Q: What is the target, and where is its site?

A: It is a DUF4440 domain-containing protein from Bacteroidota. The site spans strands, helices and loops, mixing hydrophobic and charged side chains. All structures and binding effects here are predictions; none are measurements.

Q: The target sequence is: MDNKLTENSILEQENKLHSAIKNGNITALDQLLHDDLLFILPSGETITKEMDLNTYRNGALKVDELLPDIEKLNIIDDMAVITLSIKLSGKFNDVPFEASYRYIRVWKKFGDGIKVIGGSGIAIR

Our first reference is this nanobody: EVQLLESGGGEVQPGGSLRLSCAASGFAIDEFNMSWYRQAPGKQREWVSTITFVGRTFYAESVKGRFTISRDNAKNTLYLQMSSLRAEDTAVYYCARSDGYSSTASADLSADVWGQGTLVTVKP

The predicted pose of the binder on its target:
């Protein structure tokens, strides 16, 4: 079986991730995120997969608009490093918000799928 | 040092008006979502209004049409113009900053900087 990642396979995974975020689809998020992932927020705080999922479980985040813009994508063996920006709007605990962030994400191919293993985001101001 | 300082509170008759100000230092208010909250005696703090970093404004249903949020980026100051005030508007009013961040699937959209509050009293 060909285990080589392609640009199209990563762009497809990003689309799945964005749809799962927009719809609060926890089952899809659980499959797209590696159990041991670490992510650094703009605040400097490190979050785990379970911390990430809990935002959707409590219903606090409601996404109205999520507009991604892919910047760069490098395939490195069974991994990929991607940078992109996202314009995001919605409500958090019923308080409206808008946000614009730039992300770096690392995807890795496993036997059971292509999953996020780490990344970071910064606010675009 | 990142700080928010509210002013403009006071006593007012029902139907009256007040303008609250929130002076920000240590950051630019047009780079964040800026909000007003209020807390009446014995009650939980409640959201009043938000102006997002792109300038869109939002209001709680209880204040829509009576309150106007605005900002002056040159003065780095947030405003809340309150009109048609009612007794139920009596509260300590707080301004707050939030960064509004979402990661892969997480958001920390809680306010991270708060002012000290300014008291608004609408006489019964």
């Amino acid at each position: 079986m060909d285990n080589k990642l392609t640009e199209n396979s990563i762009l497809e995974q990003e689309n799945k991730l964005h749809s799962a975020i927009k719809n609060g689809n926890i089952t899809a998020l659980d499959q797209l995120l590696h159990d041991d992932l670490l992510f650094i927020l703009p605040s400097g705080e490190t979050i785990t997969k379970e911390m990430d999922l809990n935002t959707y479980r409590n219903g606090a985040l409601k996404v109205d608009e999520l507009l991604p813009d892919i910047e760069k994508l490098n395939i490195i063996d069974d991994m990929a490093v991607i940078t992109l920006s996202i314009k995001l709007s919605g409500k958090f605990n019923d308080v409206p918000f808008e946000a614009s962030y730039r992300y770096i994400r690392v995807w890795k191919k496993f036997g059971d799928g292509i999953k996020v293993i780490g990344g970071s985001g910064i606010a675009i101001r | 040092e990142v700080q928010l300082l509210e002013s403009g509170g006071g006593e007012v008759q029902p139907g009256g008006s007040l303008r609250l100000s929130c002076a920000a230092s240590g950051f630019a208010i047009d780079e964040f979502n800026m909000s007003w909250y209020r807390q009446a005696p014995g009650k939980q703090r409640e959201w009043v209004s938000t102006i997002t970093f792109v300038g869109r404004t939002f209001y709680a249903e209880s204040v829509k049409g009576r309150f106007t949020i605005s900002r002056d980026n040159a003065k780095n100051t947030l405003y809340l113009q309150m009109s048609s005030l009612r007794a139920e508007d009596t509260a300590v009013y707080y301004c707050a900053r939030s960064d509004g961040y979402s990661s892969t699937a997480s958001a920390d959209l809680s306010a991270d900087v708060w002012g000290q509050g300014t008291l608004v009293t609408v006489k019964p």

Binder S103 touches target F39 and hydrogen-bonds to D52, while binder D108 has no stable partner. Does S103G+D108W help or hurt?

A: It helps predicted binding and becomes the reference. W108 lies against target I47, T55 and F92, while G103 makes only glancing contact. Burying a large ring probably outweighs the lost hydrogen bond, though neither mutation is isolated.

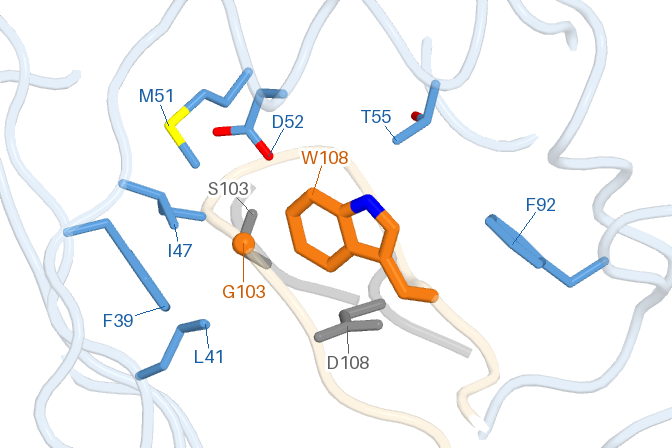
S103G+D108W near target F39, I47, T55 and F92, with old side chains gray, new ones orange and target residues blue. Here and below, any dashes link polar atoms that lie close in one sampled model; only those that persist from model to model count as bonds in the text.

Q: Binder N33 contacts target F97 and the E98 backbone, R56 pairs with target E65 and E98, and S102 meets target Y101 and Y103. What does N33K+R56K+S102F do to the strength of the complex?

A: It greatly weakens the modelled complex. No reliable pose emerges, so contacts cannot explain why.

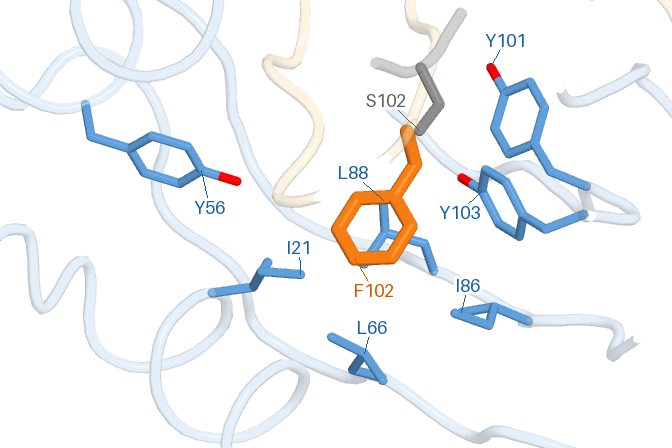
S102F near target L88, Y101 and Y103.

Q: Binder F53 rests on target E98 and A99, V54 grazes E98, and S102 still meets the target tyrosines. Say whether F53I+V54S+S102L raises binding.

A: It does, by a large predicted margin, and becomes the reference. I53 and S54 hydrogen-bond to target E98, and L102 reaches target L88 and A99 as well as the tyrosines. Leucine plausibly fills a hydrophobic hollow that serine leaves open, but the mutations share the credit.

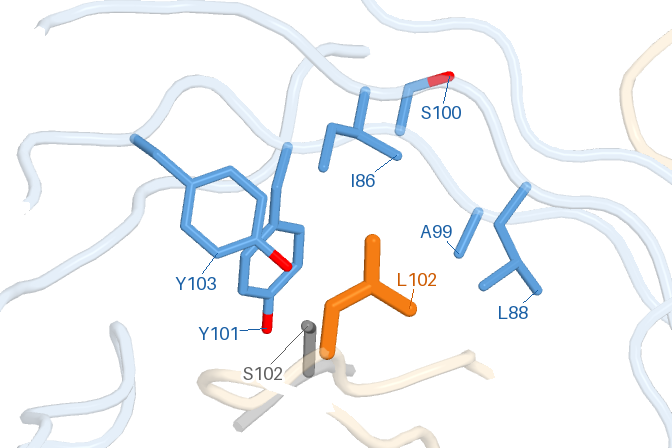
S102L near target L88, A99, Y101 and Y103.

Q: Binder S54 bonds to target E98, R56 brushes target S89 and E98, and L109 nestles against target F92, V95 and F97. Does S54H+R56K+L109Y cost us anything?

A: Yes, much predicted binding is lost. H54 and K56 both engage target E98, but Y109 misses target V95 and binder I53 loses its backbone bond. Tyrosine may fit this patch less snugly than leucine.

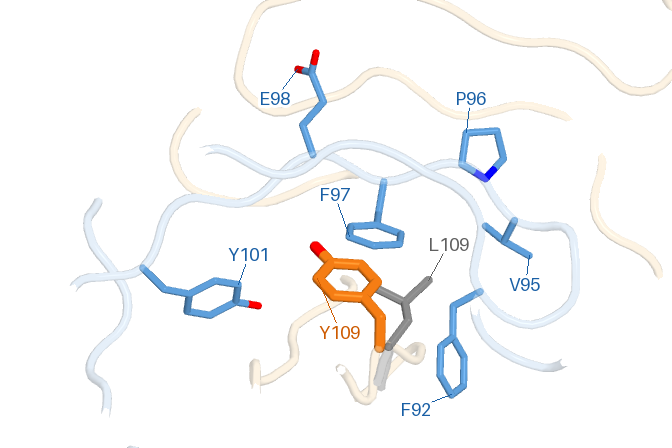
L109Y near target F92, V95 and F97.

Q: Binder I53 has a backbone bond to target E98, and L102 touches target L88, A99, Y101 and Y103. Should I53F+L102A bind worse than the reference?

A: Yes, it is predicted to bind worse. F53 rests on target E98 and A99, but A102 falls short of L88 and A99, supporting the idea that leucine's reach matters.

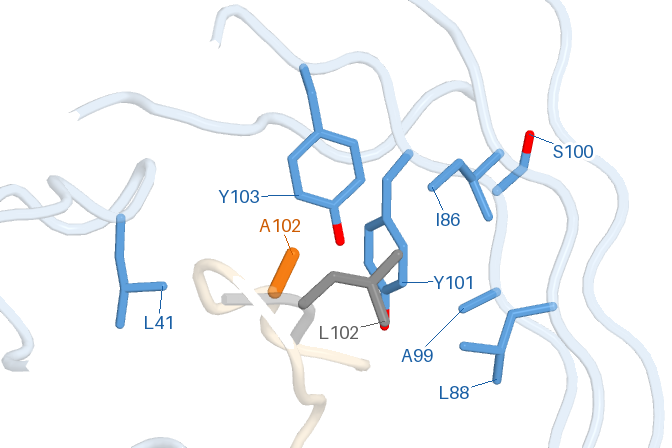
L102A near target L88, A99 and Y103.

Q: Binder L102 and L109 occupy their hydrophobic patches, and T104 touches target L37 and V116. Does L102D+T104D+L109S help or hurt?

A: It hurts predicted binding badly. D102 keeps only target Y101, D104 has no lasting partner, and S109 just skims target F92. Reduced packing and the cost of burying charges are likely causes.

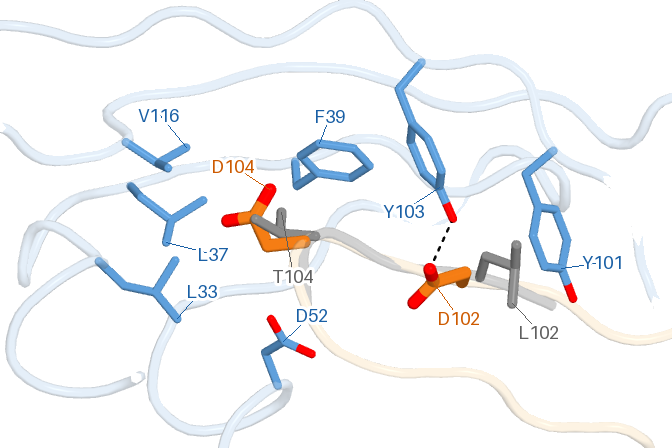
L102D+T104D near target L37, Y101, Y103 and V116.

Q: Binder T50 touches target P96, T52 touches target F97, and both T52 and S54 hydrogen-bond to target E98. What does T50Q+T52R+S54R do to the complex?

A: It sharply weakens predicted binding, leaving no dependable pose. The longer side chains may crowd the strand, despite arginine's attraction to glutamate.

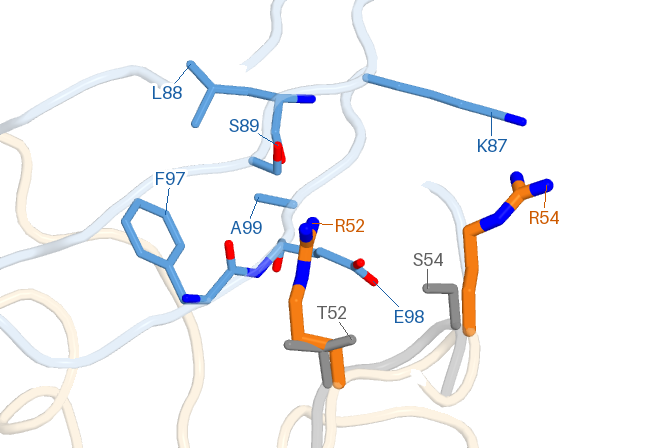
T52R+S54R laid onto the earlier design's pose, near target K87, F97 and E98.

Q: Binder S54 bonds to target E98, F58 rests on target P96, and G103 has a backbone bond to target Y103. Say whether S54F+F58L+G103A raises binding.

A: It does in the prediction, and this candidate becomes the reference. F54 spreads over target K87, E98 and S100, and L58 retains P96. A103 keeps its bond while adding target F39 and I47. Extra nonpolar packing at binder positions 54 and 103 could each contribute.

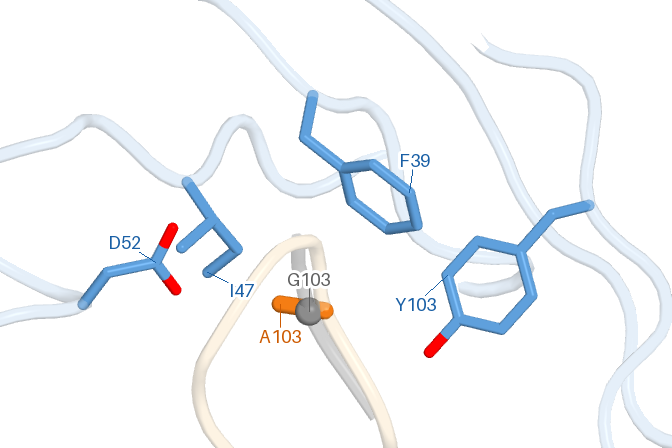
G103A near target F39, I47 and Y103.

Q: Binder F32 grazes target R125, and L109 contacts target F92, V95 and F97. Does F32N+L109F cost us any binding?

A: Yes, the predicted loss is large. N32 has no stable partner, F109 misses target V95, and binder D99 loses its salt bridge to R125. A ring may again suit position 109 poorly, or F32 may support the binder's loops.

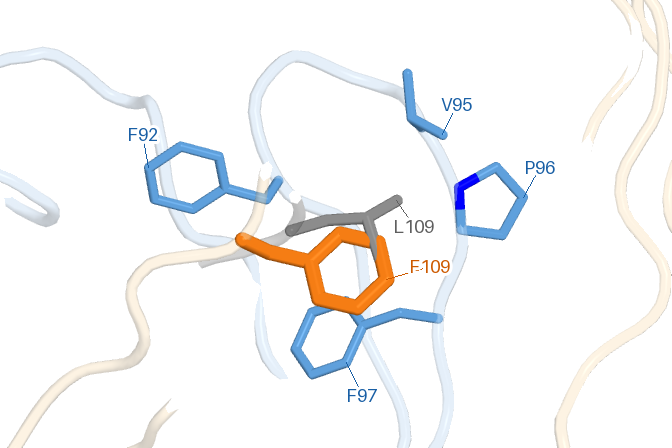
L109F near target F92, V95 and F97.

Q: Binder T50 skims target V95 and P96, while L102 sits against target L88, A99 and Y101. Should T50M+L102W bind worse than the reference?

A: Yes, far worse by prediction. Tryptophan may overfill leucine's hollow, but without a trustworthy pose that remains a guess.

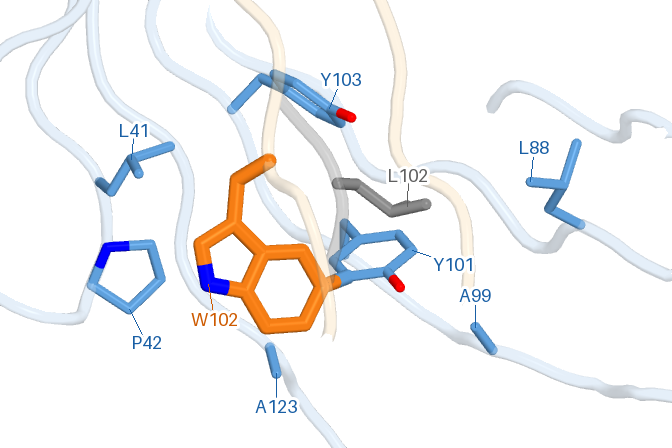
L102W near target L88, A99 and Y101.

Q: Binder T52 touches target F97 and bonds to E98, while W108 covers target L41, I47 and F92. Does T52Y+W108V help or hurt?

A: It hurts computed binding severely, and the pose is uncertain. Valine may be too small to span tryptophan's patch, and tyrosine too bulky beside the strand.

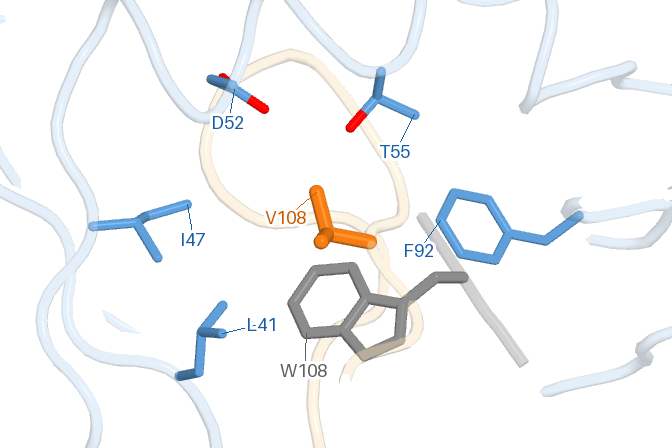
W108V near target L41, I47 and F92.

Q: Binder I53 contacts target E98 and A99, F54 covers target K87, E98 and S100, and binder Y101 brushes the target's own Y101. What does I53F+F54S+Y101E do to the strength of the complex?

A: It weakens the modelled complex. F53 keeps the same partners, S54 hydrogen-bonds to E98, and E101 grazes target L41 and Y101. Losing the ring at 54 is a plausible cause, though the added charge could also matter.

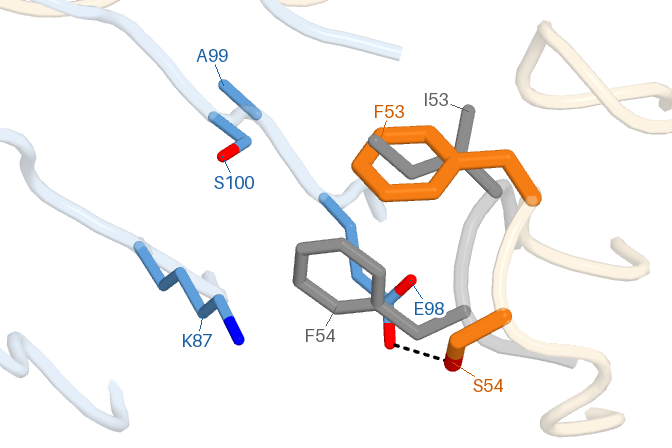
I53F+F54S near target K87, E98, A99 and S100.

Q: With binder F54 on that strand patch and W108 against target L41, I47 and F92, say whether F54S+W108Y raises binding.

A: It doesn't; predicted binding falls steeply. S54 again bonds to E98. Y108 keeps F92 and bonds to the target M51 backbone, but loses L41 and I47. The previous candidate shares F54S and suffers less, suggesting that tryptophan's breadth matters.

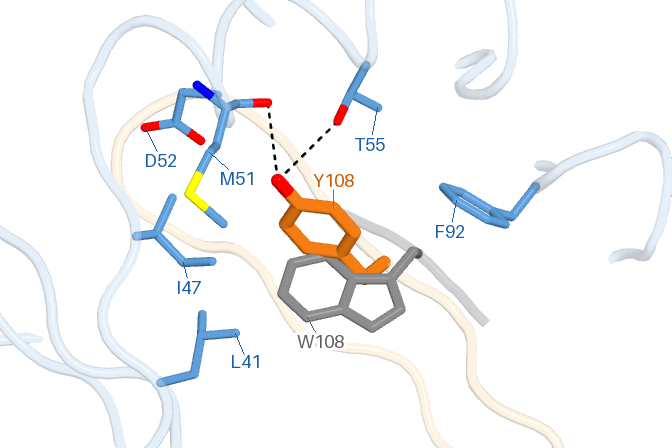
W108Y near target L41, I47, M51 and F92.

Q: Binder R56 bonds to target S89 and pairs with E98, and L102 meets target L88, A99 and Y101. Binder A105 tucks against target I21 and L29, with backbone bonds to D52 and Y56. Does R56N+L102I+A105H cost us anything?

A: Yes, a great deal of predicted binding, and no convincing pose remains. Histidine may not fit alanine's space, but removing arginine's charge or shifting leucine's branch could also be responsible.

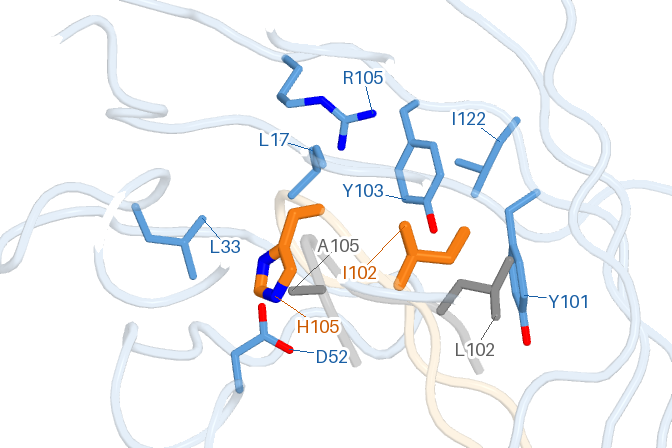
A105H+L102I near target L33, D52, Y101 and Y103.

Q: Binder F32 and Y101 lightly touch target R125 and Y101 respectively, while binder N33 contacts target F97 and bonds to the E98 backbone. Should F32L+N33I+Y101F bind worse than the reference?

A: Yes, it is expected to bind far worse. Isoleucine cannot make asparagine's side-chain hydrogen bond, but there is no reliable pose to support that explanation.

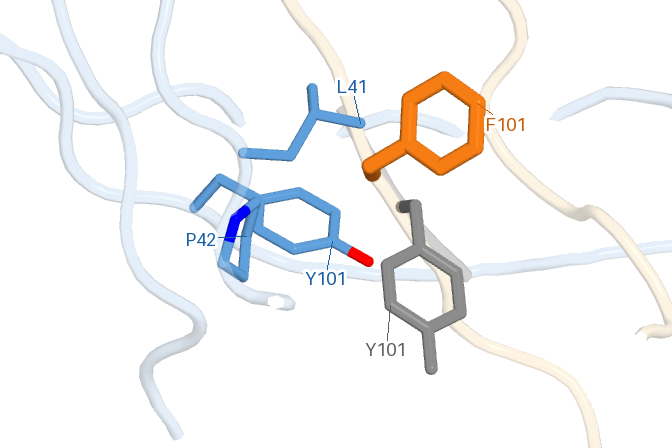
Binder Y101F near target L41, P42 and Y101.

Q: Which candidate ranks best overall?

A: The one carrying F53I+V54F+F58L+S102L+S103A+D108W relative to the start. It has a confidently modelled interface and is predicted to bind far better than the starting design.

Its sequence is: EVQLLESGGGEVQPGGSLRLSCAASGFAIDEFNMSWYRQAPGKQREWVSTITIFGRTLYAESVKGRFTISRDNAKNTLYLQMSSLRAEDTAVYYCARSDGYLATASAWLSADVWGQGTLVTVKP

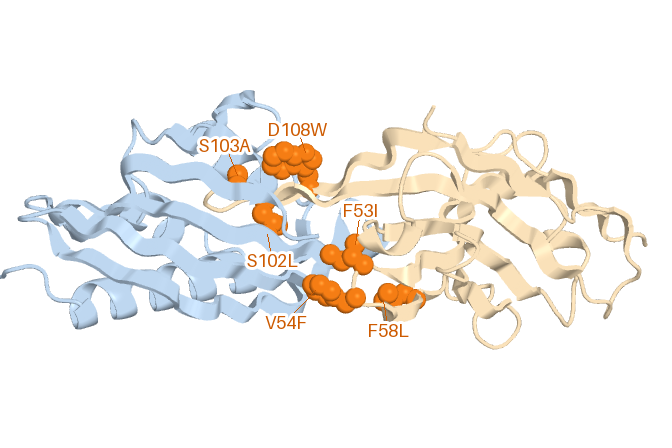
The whole final complex, target pale blue and binder pale orange, with side chains that differ from the start as orange spheres.

Q: What does this target want from a binder?

A: The predictions favor closely sized hydrophobic side chains in CDR3: leucine at 102 against target L88 and A99, tryptophan at 108 across target L41, I47 and F92, and leucine at 109 reaching target V95. Small residues suit binder positions 103 to 106, where the backbone bonds to target Y103, D52 and Y56.

Around target E98, they favor hydrogen bonds from binder N33 and T52, a salt bridge from R56, and packing from I53 and F54. Binder W47 and L58 cover target P96, while binder E31 and D99 hold target R125.

They disfavor acids at binder positions 102 and 104, rings at 102, 105 and 109, bulk at 52, smaller residues at 108, and replacing N33. Because every candidate combines mutations, each of these preferences remains an inference.